The starting design is an 83-residue minibinder that sits against a patch of helix, strand and loops on its target, a pyridoxamine 5'-phosphate oxidase N-terminal domain-containing protein from Agarivorans. All structures and binding effects here come from computation rather than measurement.

Target sequence: MIDKKARLASRLGPEIAEFVASKQSILIASLGEDEFPHSSYSPFICYQGAFYILISDISKHADYLRAHNKAAVMLIDDEADTKQIYARKRLSYDVVAKQVDDEPREKVIDLLEQRHGEIVGNLRQLADFSLFALEPIKGRYVKGFGQAFDIKGLDDVDFVHLKEGHKKRA

Starting binder: GRPLYSEEELEAAMKSPSALRRFVVRVIARHRARRRGEPEPTDEDVDRMARQIPPKALPAETIEAFLAESDMLPPELADAFRS

A model of the two together, with the target as the first chain:
Amino acid sequence: MIDKKARLASRLGPEIAEFVASKQSILIASLGEDEFPHSSYSPFICYQGAFYILISDISKHADYLRAHNKAAVMLIDDEADTKQIYARKRLSYDVVAKQVDDEPREKVIDLLEQRHGEIVGNLRQLADFSLFALEPIKGRYVKGFGQAFDIKGLDDVDFVHLKEGHKKRA
Amino acid sequence: GRPLYSEEELEAAMKSPSALRRFVVRVIARHRARRRGEPEPTDEDVDRMARQIPPKALPAETIEAFLAESDMLPPELADAFRS
Repeated sequence: MIDKKARLASRLGPEIAEFVASKQSILIASLGEDEFPHSSYSPFICYQGAFYILISDISKHADYLRAHNKAAVMLIDDEADTKQIYARKRLSYDVVAKQVDDEPREKVIDLLEQRHGEIVGNLRQLADFSLFALEPIKGRYVKGFGQAFDIKGLDDVDFVHLKEGHKKRA
Repeated sequence: GRPLYSEEELEAAMKSPSALRRFVVRVIARHRARRRGEPEPTDEDVDRMARQIPPKALPAETIEAFLAESDMLPPELADAFRS
């Protein structure tokens, strides 16, 4: 007998994967200067359970991720695609950033160019870029009011706490 | 720390597409030199580097994307791209 948690996970896992595949850029919160968080974004891809970004060595968020590797990320629907602004569909993770100088660097950069176009290769010929893996620690998927899920992992999503919009009835 | 460019350099860069390209190459060369502990690049170093970059890497779209990605896109420069 398939339990309720397993059935829900089997439906939501593909939904999260589809949500991730529908986004081209990822919002990043890193530890910035003077104890202020820094907000930024980057084009990205997913590969083997992590997000990858290829960012300019001159950029502030490259400096910040080198200095402090703990960050947060968010994928979020456009406002134009949102019926109720307080229930905007989104996926967030706590991540650990790791600069990738070896494998799978070349494979991932090829995938980034395939996904985001020739501009990736042109930028790399112009300037130095650093590849970072943003490895998920724990996350939260929200698809509507009362539909929030605590999760771990990206390719094989484990649901830590499953909610289907239940409310306690008084 | 030291800025990678001055307001005067930015003003000069706004005068033509070739000045803009040279300005971008200069900023990249400065950044590389500082990260490597090398002397600041000379004008001759910048000109040499500019000649070595494939022309397809220097179109306006690539320059604009680099400036934006590097947190270097001031309002005046962004307006120049929208001509």

Binder Val24 and Ile28 in helix 2, with Phe66 in helix 4, gather around target Leu126, while binder Thr62 and Ala65 cover target Ile119 and Leu123. Target Ile58 meets binder Leu4, His31, Phe66 and Ser70. Polar links include a salt bridge from binder Arg32 to target Asp128 and a hydrogen bond from binder Ser70 to target Ser56.

What does Glu69Tyr do in the binder's helix 4? Its predicted effect is negative. The glutamate only grazes target Ser56 and Ser59, yet with tyrosine the binder cannot be placed reliably. A rigid ring may fit poorly here, and the starting design stays.

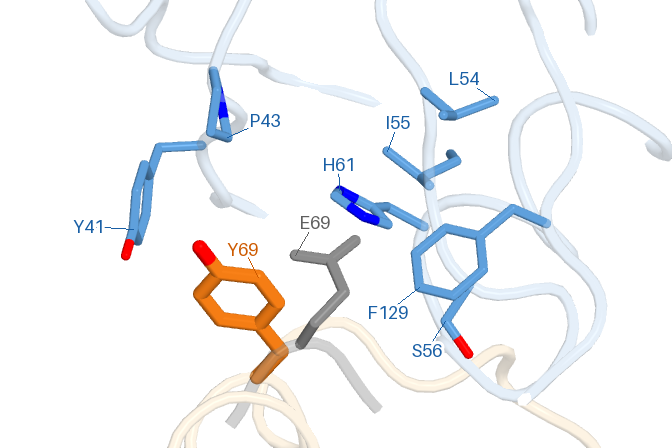
Glu69Tyr, overlaid on the earlier pose, with the old side chain gray, the new one orange and target residues including Tyr41, Ser56 and Phe129 blue. Only one of the repeated predictions is pictured each time, with dashes for its possible hydrogen bonds; the text goes by what most predictions agree on, which may be fewer bonds.

How does Val24Leu fare in helix 2? This step also has a negative predicted effect. Valine rests against target Leu126, whereas the leucine variant has no dependable pose. Both are hydrophobic, so length or branching is the likely problem.

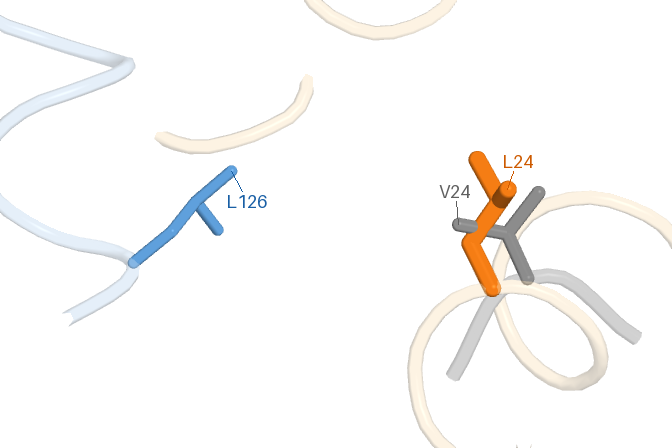
Val24Leu beside target Leu126.

What happens when Ala50Leu in helix 3 joins Glu69Met in helix 4? The predicted effect is strongly positive, and both mutations enter the best design so far. Position 50 has no lasting target contact before or after, but Met69 now nestles against target Leu123 and Phe129. A flexible, uncharged chain plausibly suits these hydrophobic neighbours better than glutamate does, although the step cannot divide the credit between the mutations.

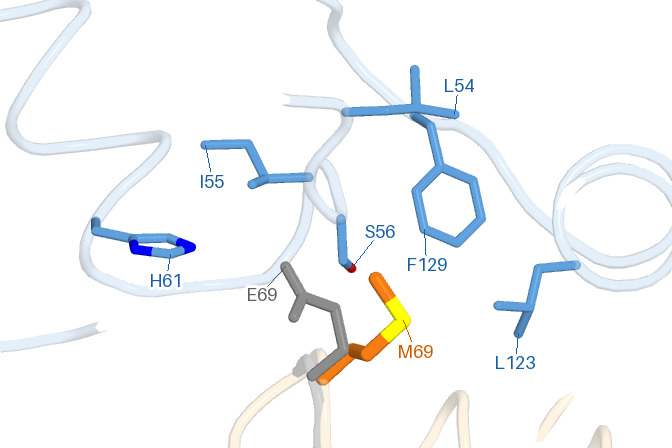
Glu69Met among target residues including Ser56, Leu123 and Phe129.

What about Phe66Trp in helix 4, with Asp71Gly in the following loop? Together they have a strongly negative predicted effect. In the best design so far, Phe66 lies against target Leu126 and Ala127, and Asp71 hydrogen-bonds to the backbone of target Lys60. The variant's placement is uncertain, perhaps because the larger ring crowds the interface or because glycine lacks the bonding side chain.

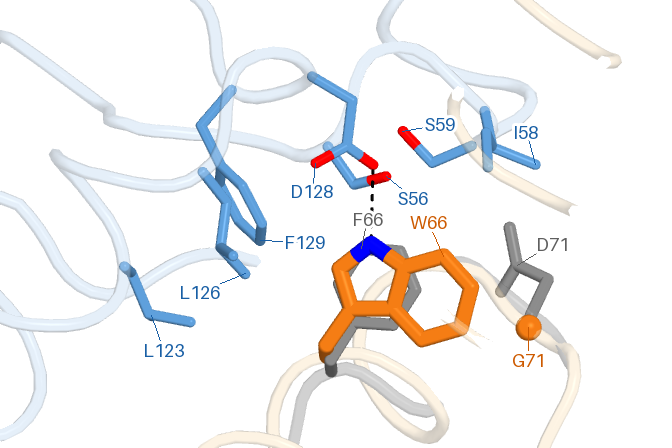
Phe66Trp and Asp71Gly, with target residues including Ile58, Leu126 and Phe129.

How does the binder respond to Met69Trp? The effect is predicted to be strongly negative. Methionine's fit against target Leu123 and Phe129 gives way to an unreliable pose. Taken with the earlier tyrosine, this suggests that the site accepts a slender, flexible chain more readily than a bulky aromatic one.

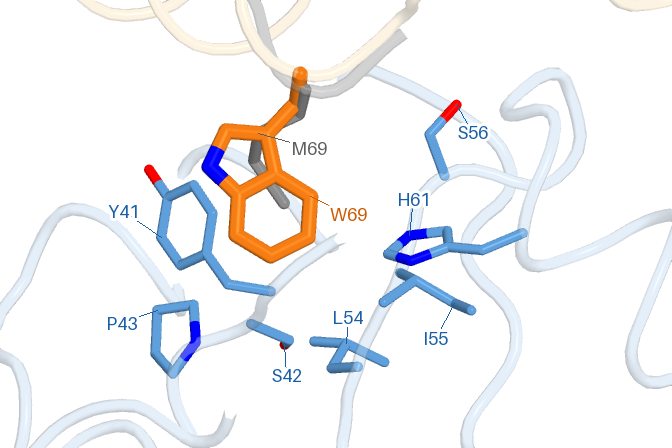
Met69Trp near target Tyr41, Leu54, Ser56 and His61.

What follows from Phe66Leu with Asp71Phe? Again the predicted effect is strongly negative, and no trustworthy pose emerges. The step removes both the ring that meets target Leu126 and Ala127 and the carboxylate that bonds to target Lys60. Because these binder positions again change together, either could be responsible.

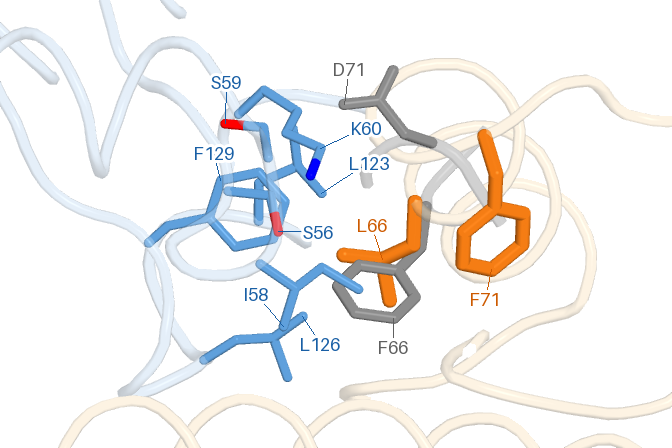
Phe66Leu and Asp71Phe, with target residues including Ile58, Lys60 and Leu126.

What does Ala57Glu bring to the loop before helix 4? It brings a large negative predicted effect. Alanine tucks against target Gln125 and Leu126, while glutamate leaves the binder's position in doubt. A longer, charged chain is probably hard to accommodate so close to the target's helix.

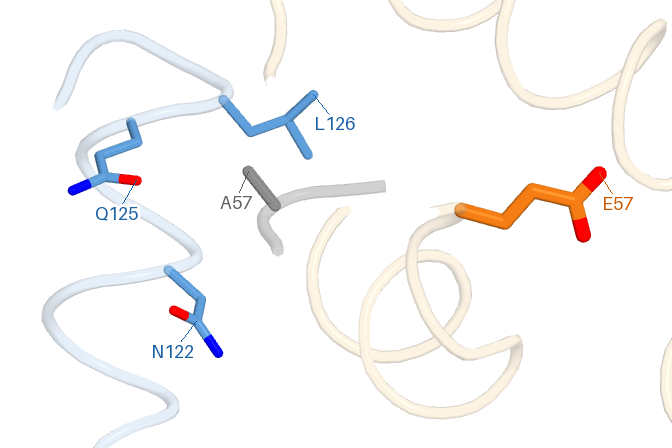
Ala57Glu overlaid on the earlier pose, beside target Asn122, Gln125 and Leu126.

How do the loop mutations Lys56Asp and Asp71Leu fare together? Their predicted effect is strongly negative. Beforehand, Lys56 just brushes target Asn122 and Gln125, and Asp71 bonds to the backbone of target Lys60. Afterwards there is no reliable pose. Reversing a charge near target Glu118 could hurt, as could losing the hydrogen bond.

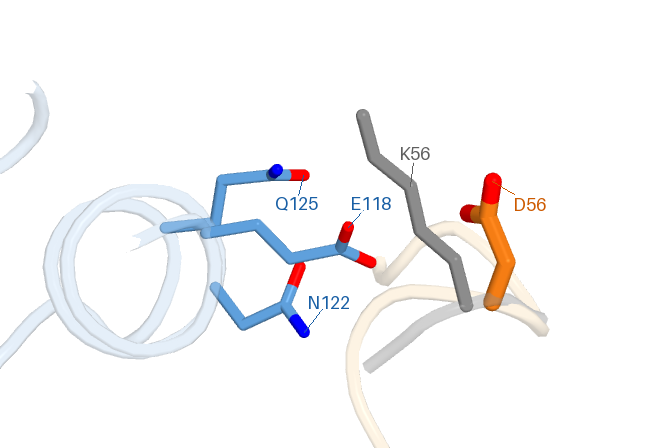
Lys56Asp with target Glu118, Asn122 and Gln125.

What comes of Pro54Gly, in the loop after helix 3? The predicted effect is negative. Proline leans on target Gln125, whereas glycine keeps no consistent contact. Glycine also frees a backbone that proline restrains, so the loop may hold its shape less well.

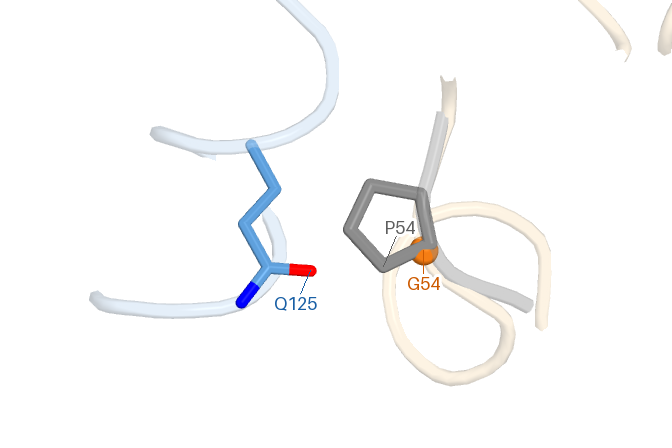
Pro54Gly beside target Gln125.

What does Ser70Asn do at the end of helix 4? Its predicted effect is positive, so it joins the best design so far. Like serine, asparagine hydrogen-bonds to target Ser56 and rests on target Ile58. The unchanged partners do not explain the gain, though the longer amide may reach them with better geometry.

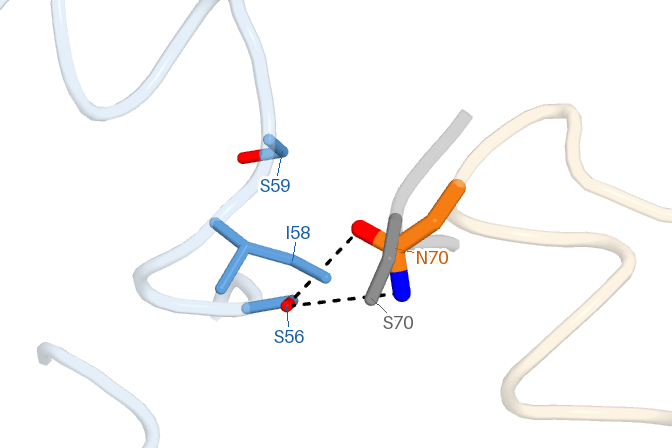
Ser70Asn with target Ser56, Ile58 and Ser59.

And Pro59Ser, in the loop leading into helix 4? Here the predicted effect is strongly positive, and the mutation is carried forward. Neither residue makes lasting contact with the target, but binder Thr62 gains packing against target Leu126, and binder Ala65 against target Ile119. Releasing proline's constraint may let the helix settle more snugly, an indirect way to improve an interface.

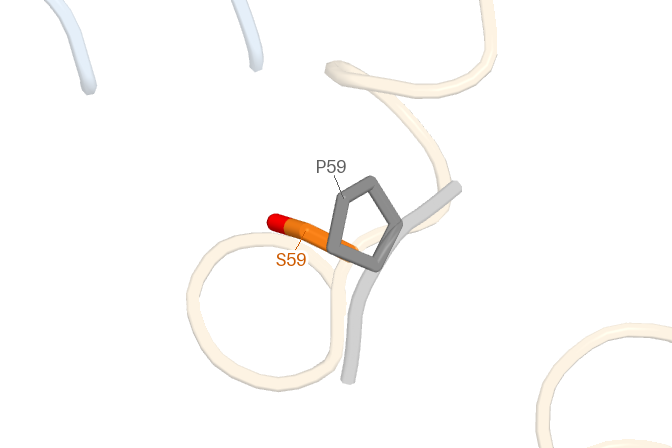
Pro59Ser, with no target residue near enough to be drawn.

What difference does Asn70Asp make? The computed effect is negative. Aspartate loses the hydrogen bond to target Ser56 and only skims target Ile58 and Ser59, while binder Leu4 and Phe66 also lose their hold on that isoleucine. Aspartate is about the size of asparagine, so its charge or its lack of a side-chain hydrogen-bond donor is the likely cause.

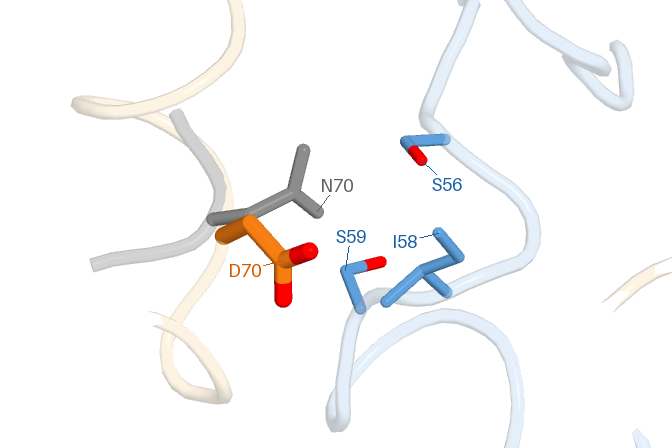
Asn70Asp with target Ser56, Ile58 and Ser59.

How do Pro54Leu and Met72Leu act, in the loops on either side of helix 4? The pair's predicted effect is negative. Leu54 keeps the packing against target Gln125 and adds a backbone hydrogen bond to it. Where Met72 hardly reaches target Ile58, Leu72 lies against it and target Lys60, to which binder Asp71 also bonds. However, binder Leu4 and Phe66 leave target Ile58, and binder Thr62 leaves target Leu126. The new loop contacts apparently fail to repay that lost packing.

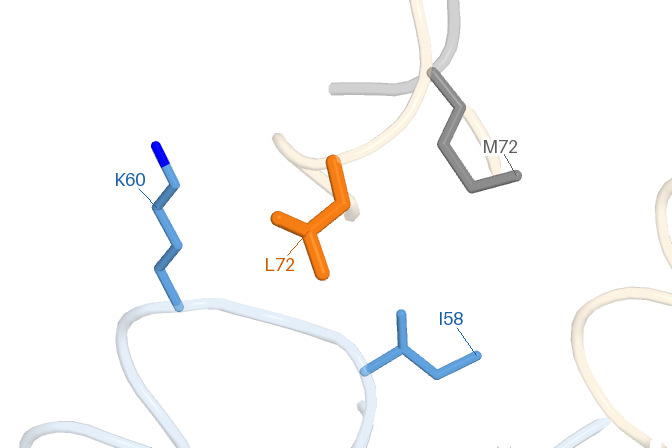
Met72Leu near target Ile58 and Lys60, with the old binder overlaid on the new pose.

What does Ala57Thr do in the loop before helix 4? A negative effect is predicted. Alanine touches target Asn122, Gln125 and Leu126; threonine gives up the first while adding a hydrogen bond to the second. Binder Pro54 also loses target Gln125, and binder Ile63 loses target Leu126. As with glutamate, a side chain larger than alanine seems to disturb a close fit.

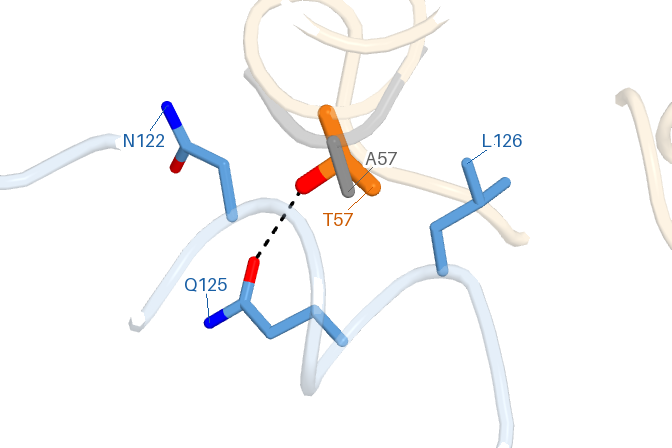
Ala57Thr beside target Asn122, Gln125 and Leu126.

What results from Arg32Pro in helix 2 with the loop mutation Leu58Met? The predicted effect is strongly negative. Position 32 loses its salt bridge and packing with target Asp128, while position 58 remains in only glancing contact with target Leu126. Binder Ala57 also parts from target Asn122, and binder Thr62 from target Leu126. Proline, which tends to disrupt helices, is the likelier cause, but this step does not isolate it.

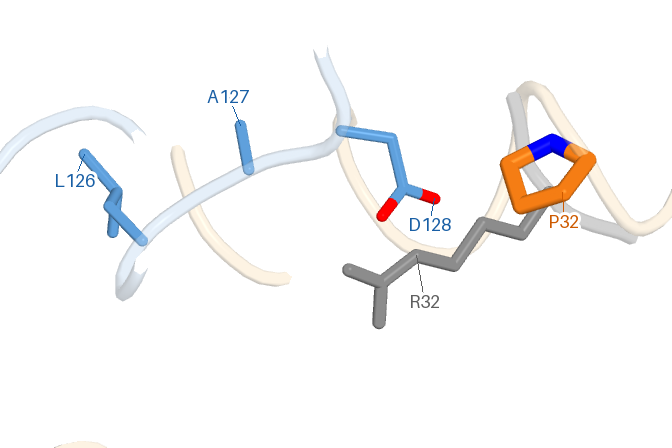
Arg32Pro with target Leu126, Ala127 and Asp128.

How does helix 4 take Glu61Arg with Asn70Pro? This step has a large negative predicted effect. Glutamate rests on target Ile119, which arginine scarcely reaches. Proline trades asparagine's partners, target Ser56 and Ile58, for target Tyr41. Binder Asp71 picks up target His38 and Lys60, while binder Val24 and Thr62 lose target Leu126. The binder appears to shift, and either mutation could contribute.

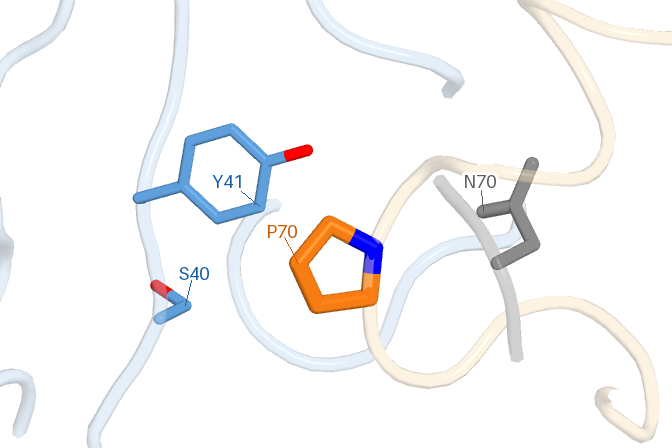
Asn70Pro near target Ser40 and Tyr41, with the old binder overlaid on the new pose.

What does Arg35His do in helix 2? Its predicted effect is about neutral, and it is not kept. Arginine forms a salt bridge with target Asp57, whereas histidine has no persistent target contact. That bridge therefore seems to contribute little.

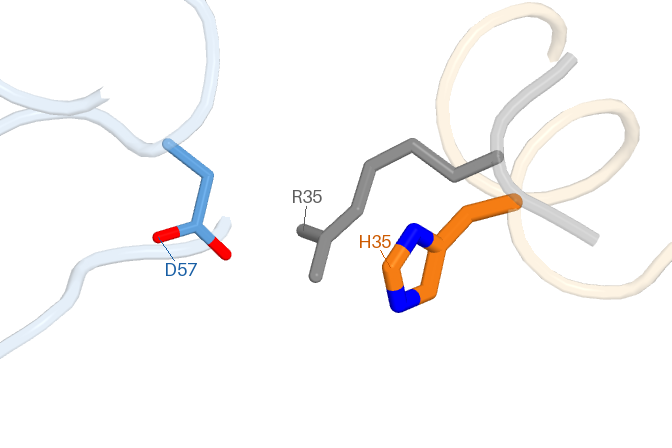
Arg35His beside target Asp57.

The best design overall carries Ala50Leu, Pro59Ser, Glu69Met and Ser70Asn. Their combined predicted effect is strongly positive relative to the start, and the interface is modelled with confidence.

Final binder: GRPLYSEEELEAAMKSPSALRRFVVRVIARHRARRRGEPEPTDEDVDRMLRQIPPKALSAETIEAFLAMNDMLPPELADAFRS

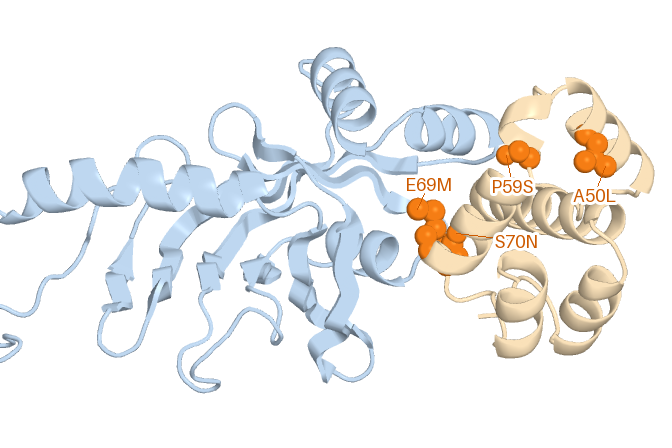
The whole final complex, with the target pale blue, the binder pale orange and the side chains that differ from the start as orange spheres.

Against this target, the predictions favor close, largely hydrophobic packing. Binder Val24, Ile28, Ala57, Thr62, Ile63 and Phe66 surround target Leu126, while binder Leu4, His31 and Phe66 cover target Ile58. The favored binder has a flexible methionine at 69 facing target Leu123 and Phe129, a neutral hydrogen-bonding asparagine at 70 facing target Ser56, and a loop with proline at 54, a small alanine at 57 and serine at 59. It also retains Arg32 opposite target Asp128, although that arginine, like binder Phe66 and Asp71, is only ever changed alongside another residue.

The predictions disfavor aromatic rings at binder position 69, extra bulk at 24 or 57, negative charge at 57 or 70, and probably proline at helical positions 32 and 70. They also favor preserving the packing around target Ile58 and Leu126 over adding hydrogen bonds at its expense.